The starting design was a 65-residue minibinder that lay against the crossover junction endodeoxyribonuclease RuvC from Alphaproteobacteria, using a helix and three strands.

Target sequence: MRVLGIDPGLERTGWGIIDHQGSRLTFIAAGVIKSKSTETMAVRLCRIDAELTKVIEAYKPDTAAIEETFVNTNSASSLKLGQARGVAILSPARFGLEVAEYAANTVKKSVVGAGHAAKDQVGMMIKVLLPTSGELEADAADALAVAICHAHHYKPHKI

Starting binder sequence: NNKKFKALAEYTQKNAKDIDSTEVKRIKKGNYLIYIIYLDFKTKPDKILTLEFDKDGNLKKLEIR

A model of the two together, with the target as the first chain:
Amino acid sequence: MRVLGIDPGLERTGWGIIDHQGSRLTFIAAGVIKSKSTETMAVRLCRIDAELTKVIEAYKPDTAAIEETFVNTNSASSLKLGQARGVAILSPARFGLEVAEYAANTVKKSVVGAGHAAKDQVGMMIKVLLPTSGELEADAADALAVAICHAHHYKPHKI
Amino acid sequence: NNKKFKALAEYTQKNAKDIDSTEVKRIKKGNYLIYIIYLDFKTKPDKILTLEFDKDGNLKKLEIR
């Protein structure tokens, strides 16, 4: 089973691809989609969609997972994050992928056993679980953590 | 705690090019999370990592065999 994990953000969107077969976890690819605040919202959202589309076409994941983002106010930054997250859900959905959502604490608990563990512990654990990943930007590591979380929670229903 | 964890992450990163594959067994035992990680190397003997996390995410046990 090939899993796409996404850590959405307008300026930086992390993505990660793993294979999960029985007990075997394999790193496939990861990256970060970047945009500038000097670009229009439409250009930035189109870039997220275009780059996620390239990833999905290149790696052909079977399922996708996205970190659920906490939004506590209707601030401008919270709204922008919601727009980026919307595209990050839409892109894999347009390919017919099942898209699951996981809270940040669920992702952390799945990877290091506690939802309130130090954030740097998750990144270090990614290097342990996916040793062939090499050096990773933080957003890419976070996206791989989402993918691993989904692999641990995802159970195809009985035929 | 973090010192052991950092050393482990450095170990896997230093050996990444020689690692052929990994297998991960994840065991939840009450409030504890146990990882058993099998590192298959291309040029040297394989290694088994055992990590035990408590309910607060603290690494309580680290074993390399």

The binder's helix rested on the target's helical stretch from Q121 to V128. Its first strand ran alongside target residues S23 to L25, and its other strands covered target V111, V112, M125 and L129. All structures and binding effects described here were computed, not measured. Each round made one mutation in the current lead, initially the starting design.

Round 1 made L8F, at a helix leucine that touched target V128. The predicted interaction was about as strong as the current lead's. The phenylalanine held no steady contact, but binder F5, I37 and L49 picked up V128, perhaps compensating. The mutation was not kept.

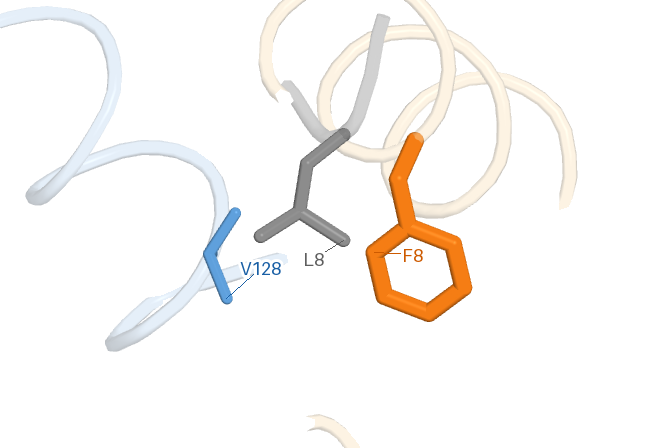
L8F beside target V128, with the old side chain gray, the new one orange and target residues blue. Dashes in these pictures mark polar contacts in a single prediction; a bond that most other predictions lack is treated as absent in the text.

Round 2 tried N2R, where the asparagine at the start of the helix grazed target Q121. With it in place, the binder was predicted to roughly match the current lead. Arginine formed a salt bridge with target D120, possibly too exposed to water to count for much, and N2 stayed.

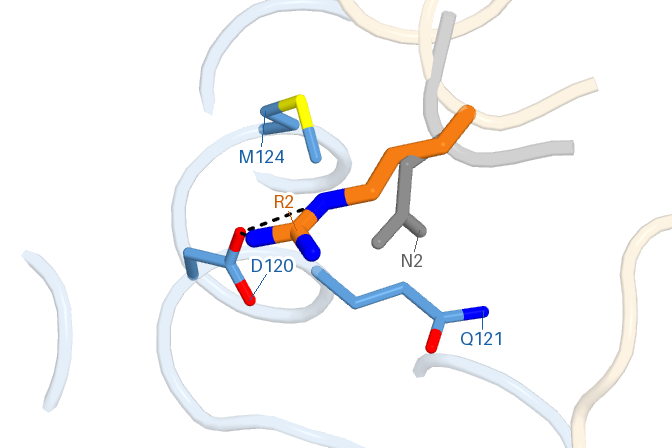
N2R with target D120, Q121 and M124.

In round 3, E23Y replaced a first-strand glutamate that lay against target R24. This improved predicted affinity and was carried forward. Tyrosine packed against both S23 and R24 of the target, probably because a flat ring offers a broad surface for an arginine to rest on.

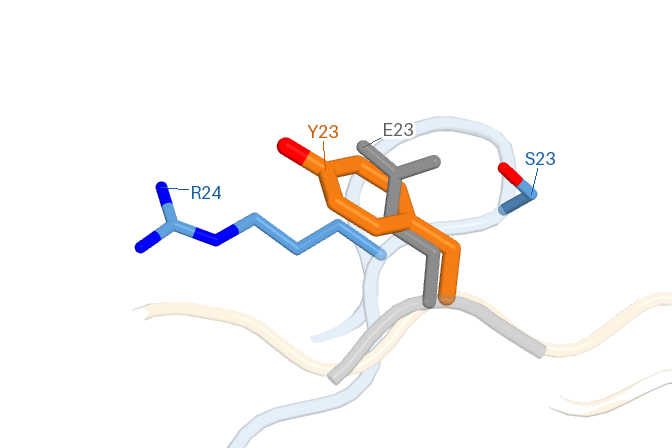
E23Y with target S23 and R24.

Round 4 made R26M in the same strand. The arginine had touched target S110 and H152 and hydrogen-bonded to the S110 backbone. Predicted affinity fell, and R26 was retained. Methionine still reached H152 but has no side-chain hydrogen-bond donor, so losing the link to S110 was the likely cost.

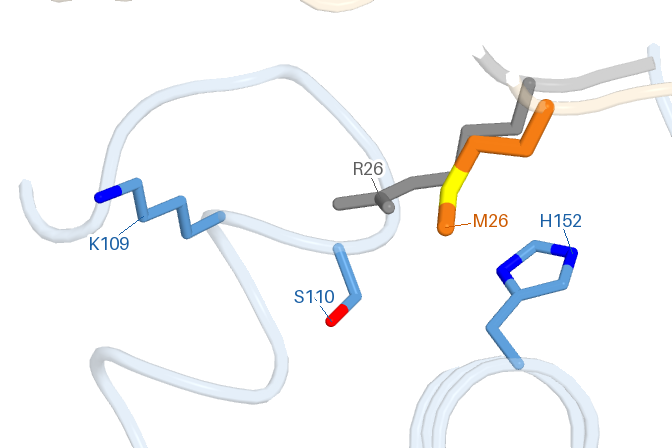
R26M with target K109, S110 and H152.

Round 5 tried R26V, again replacing the arginine that spanned target S110 and H152. In the model, this binder fell far short of the current lead and was dropped. Valine seemed too short to reach either residue, and binder Y35 and F53 also lost their packing against target L129 and M125, respectively.

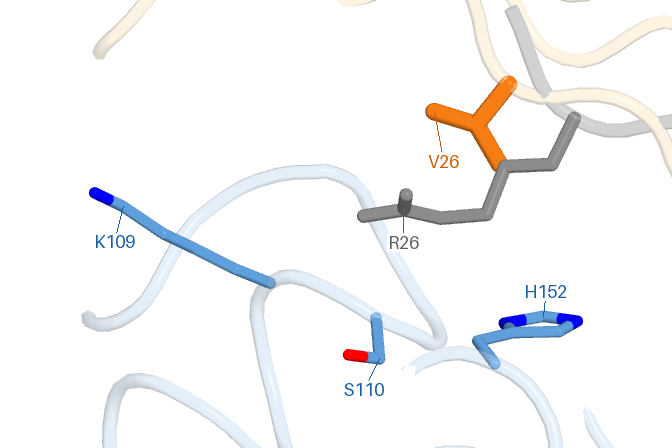
R26V with target K109, S110 and H152.

Round 6 introduced A9T, at a helix alanine touching target M124 and K127. The predicted interaction was stronger than the current lead's, and the mutation was adopted. Threonine touched only M124, while binder T12 and Q13 lost their hold on K127, so the contacts did not explain the gain.

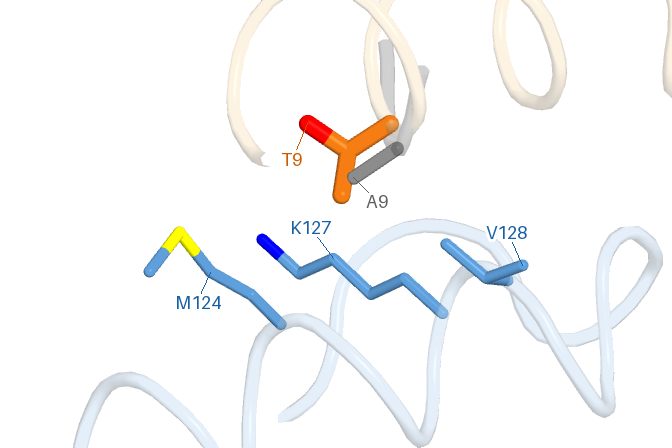
A9T with target M124, K127 and V128.

Round 7 made Y35W in the second strand. The tyrosine had hydrogen-bonded to the backbone of target S110 and V111 and packed against M125 and L129. The new binder was predicted to outperform the current lead and replaced it. Tryptophan gave up the S110 bond, kept the other contacts and added target H152, suggesting that the larger ring filled this largely hydrophobic site better. Binder T12 and Q13 also regained target K127.

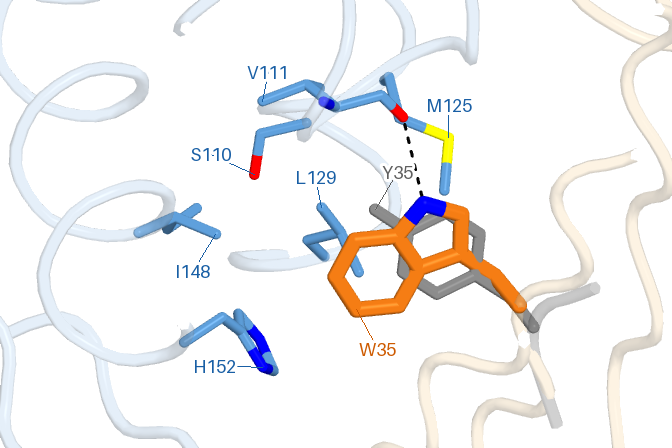
Y35W with target S110, V111, M125, L129, I148 and H152.

In round 8, Y23E restored the original glutamate in place of the tyrosine lying on target S23 and R24. This weakened predicted affinity, so Y23 stayed. Glutamate touched both residues and even hydrogen-bonded to S23, which suggested, in line with round 3, that the ring's surface mattered more than polar pairing.

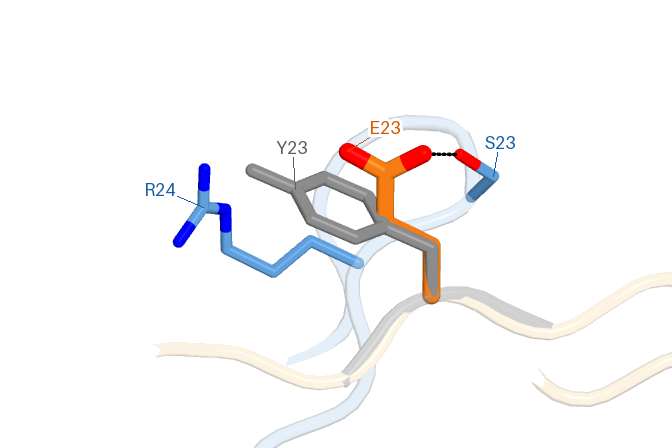
Y23E with target S23 and R24.

Round 9 tried T22V, at a first-strand threonine whose backbone hydrogen-bonded to that of target L25. Predicted affinity held about steady, and the mutation was set aside. Valine, similar in shape, preserved the bond and touched target P131, though binder A16 lost target T132.

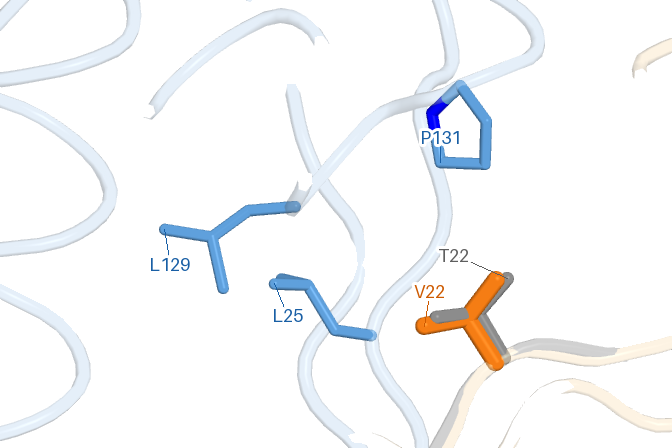
T22V with target L25, L129 and P131.

Round 10 made F5W, where the helix phenylalanine covered target Q121, M124 and M125. The modelled binder appeared level with the current lead, which was retained. Tryptophan kept both methionines but not Q121, and binder T9 and T12 lost contacts, so the extra bulk may have shifted the helix without improving the fit.

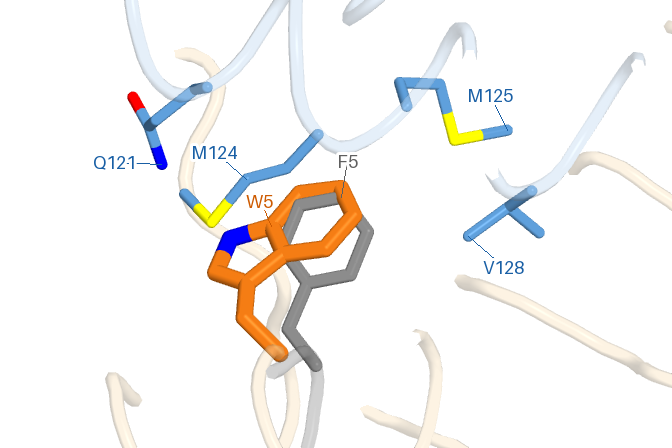
F5W with target Q121, M124, M125 and V128.

Round 11 introduced K28W, at a first-strand lysine with no lasting target contact. The binder was predicted to interact more strongly than the current lead, and the mutation was carried forward. Tryptophan lay against target K109 and G113, probably exploiting the close approach that a glycine allows. Binder R26 gained a further hydrogen bond to target S110, and binder D56 gained one to target H116.

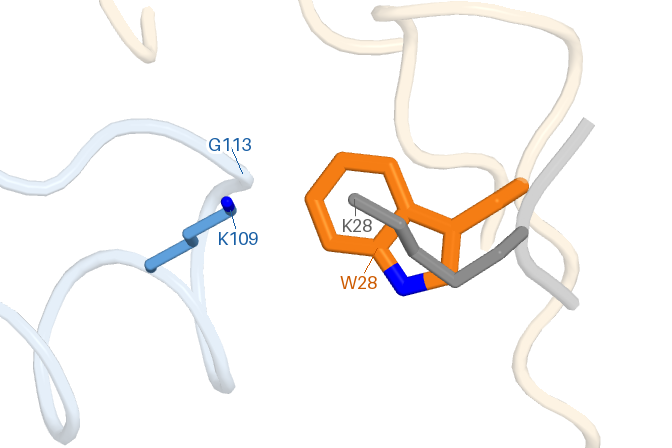
K28W with target K109 and G113.

Round 12 tested N2H, where the asparagine only brushed target Q121 and M124. The binder was predicted to perform much like the current lead and was not kept. Histidine settled against M124, apparently too peripheral a contact to matter.

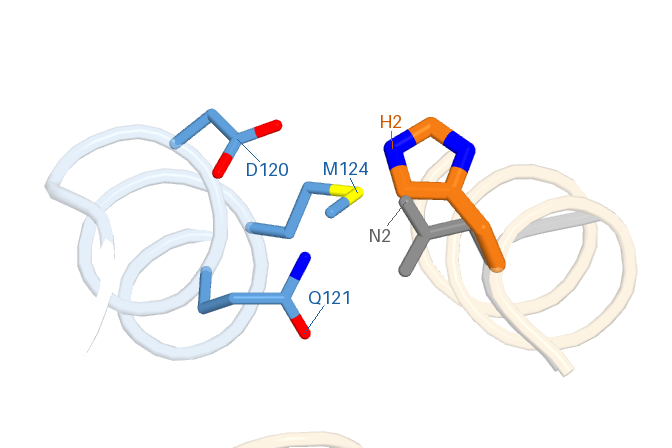
N2H with target D120, Q121 and M124.

Round 13 repeated T22V in the updated lead, where the threonine still paired with the backbone of target L25. Predicted affinity was again essentially unchanged, and T22 remained. Valine kept the pairing and touched target P131, suggesting that this position contributed mainly through its backbone.

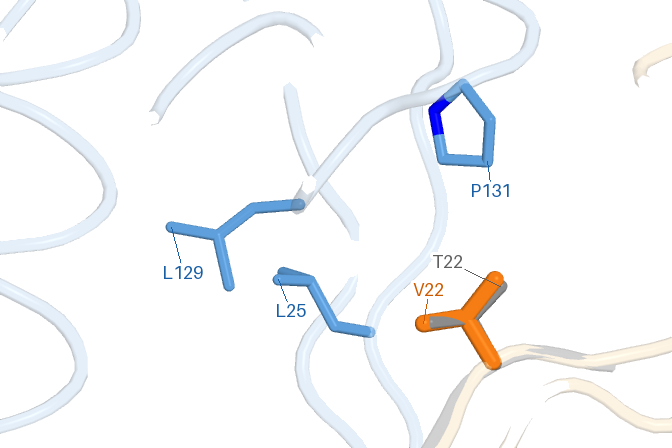
T22V with target L25, L129 and P131.

Round 14 made F5L, at the phenylalanine now touching target Q121, M124, M125 and V128. Predicted affinity stayed about level, and F5 was retained. Leucine held all but V128, while binder N2 and K6 closed in on M124. Together with F5W, this implied that the site accepted hydrophobic side chains of several sizes.

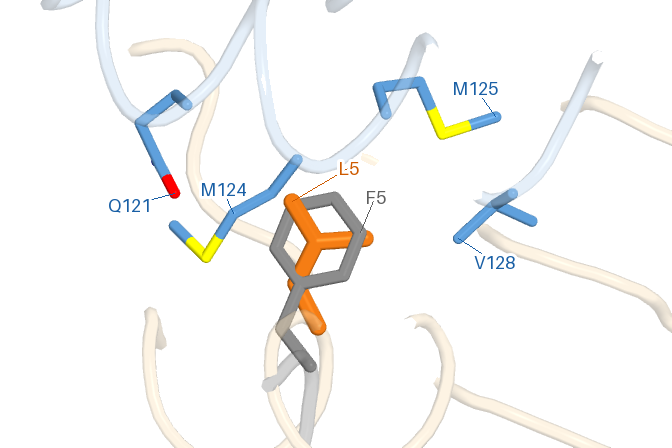
F5L with target Q121, M124, M125 and V128.

In round 15, S21E replaced a first-strand serine that hydrogen-bonded to target R24. The modelled binder appeared to match the current lead, so the serine stayed. Glutamate packed against R24 and formed a salt bridge with it, probably trading one exposed polar interaction for another of similar worth.

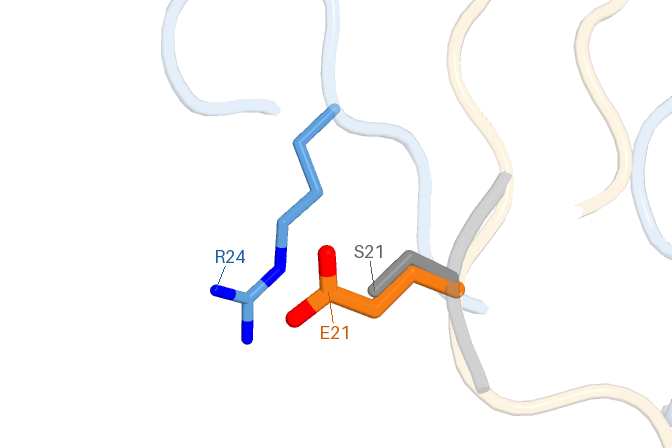
S21E with target R24.

Round 16 tried L51M, at a third-strand leucine resting on target M125. The predicted interaction was comparable to the current lead's, and the mutation was not adopted. Methionine made the same contact, as might be expected of a similarly sized hydrophobic residue.

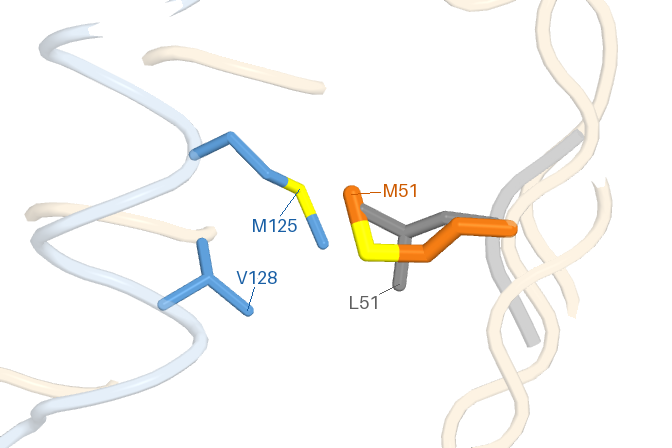
L51M with target M125 and V128.

Round 17 made N2Y, at the asparagine that skimmed target Q121 and M124. The binder was predicted to do about as well as the current lead, and N2 was kept. Tyrosine packed against M124 and binder T12 reached target V128, but as with arginine and histidine, extra contact from the helix tip seemed to add little.

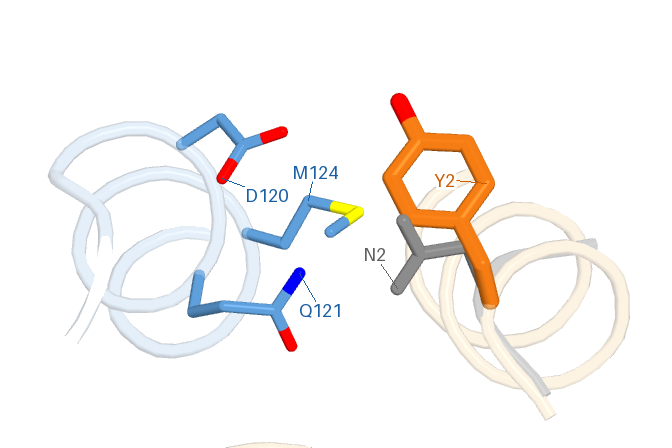
N2Y with target D120, Q121 and M124.

Round 18 tested K55T, at a loop lysine in only faint contact with target A114 and H116. This left predicted affinity about where it was and was not carried forward. Threonine was just as marginal, so the position probably lay too far out to contribute.

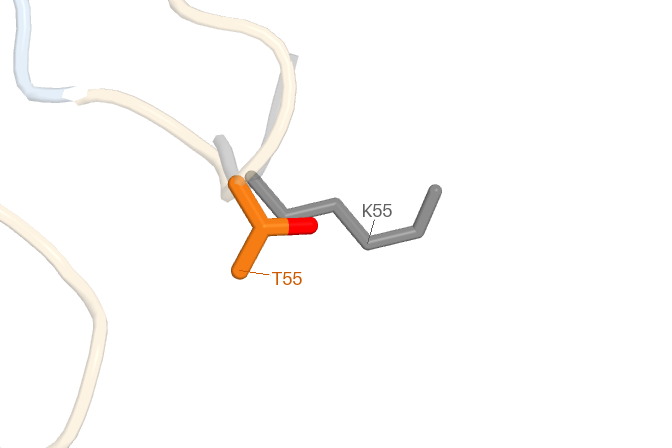
K55T, with no target residue close enough to be drawn.

Round 19 made W35L. The tryptophan had hydrogen-bonded to the backbone of target V111 and packed against M125, L129 and H152. Predicted affinity fell sharply, and W35 was retained. Leucine only grazed V111, M125 and L129, and binder F5, R26 and L33 each lost a contact. Unlike tyrosine and tryptophan, it offered neither a broad ring nor a side-chain donor, and either loss may have contributed.

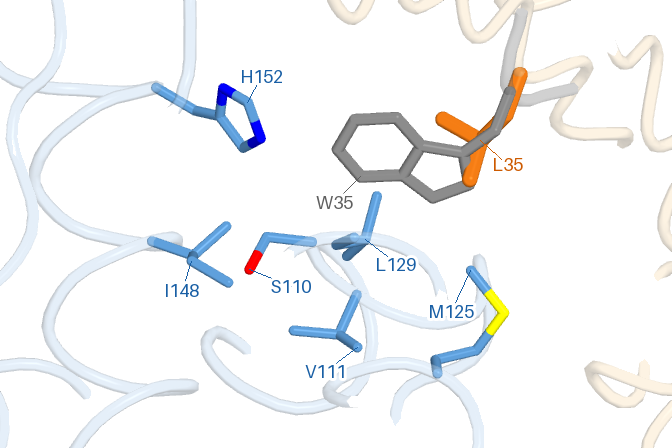
W35L with target S110, V111, M125, L129, I148 and H152.

The best design overall came from round 11 and carried A9T, E23Y, Y35W and K28W. It was predicted to bind far better than the starting design, with a confidently modelled interface.

Final binder sequence: NNKKFKALTEYTQKNAKDIDSTYVKRIWKGNYLIWIIYLDFKTKPDKILTLEFDKDGNLKKLEIR

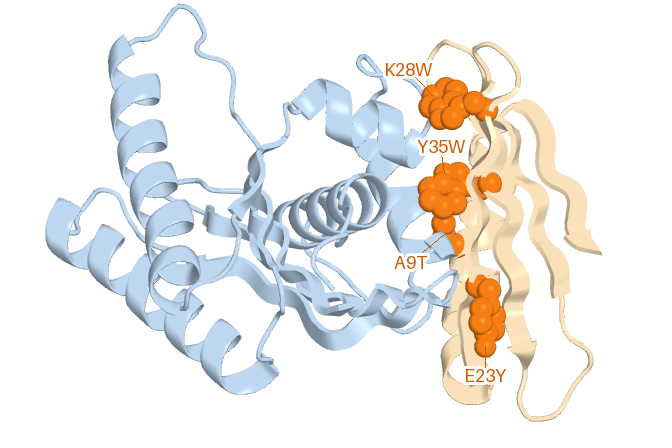
The final complex, with the target pale blue, the binder pale orange and the side chains that differ from the start as orange spheres.

Against this target, the predictions favored large side chains on the binder's strands, especially at positions 35 and 26. Position 35 did best with tryptophan, which covered target M125, L129 and H152 while donating a hydrogen bond to the V111 backbone. Position 26 called for arginine, long enough to reach target H152 and able to hydrogen-bond to S110. Aromatic rings were also preferred at 23, over target S23 and R24, and at 28, over target K109 and G113. Threonine was favored over alanine at 9, for unclear reasons.

Around these, the best design kept backbone pairing from binder 22 and 24 to target L25 and S23, and hydrophobic residues at 5, 8, 33, 37, 51 and 53 facing target V112, M124, M125, V128 and L129. The hydrophobic swaps tried at 5, 8 and 51 made little predicted difference, as did new salt bridges from 2 and 21 and the change at 55. The predictions argued against glutamate at 23, methionine at 26 and, most strongly, the smaller aliphatic residues valine at 26 and leucine at 35.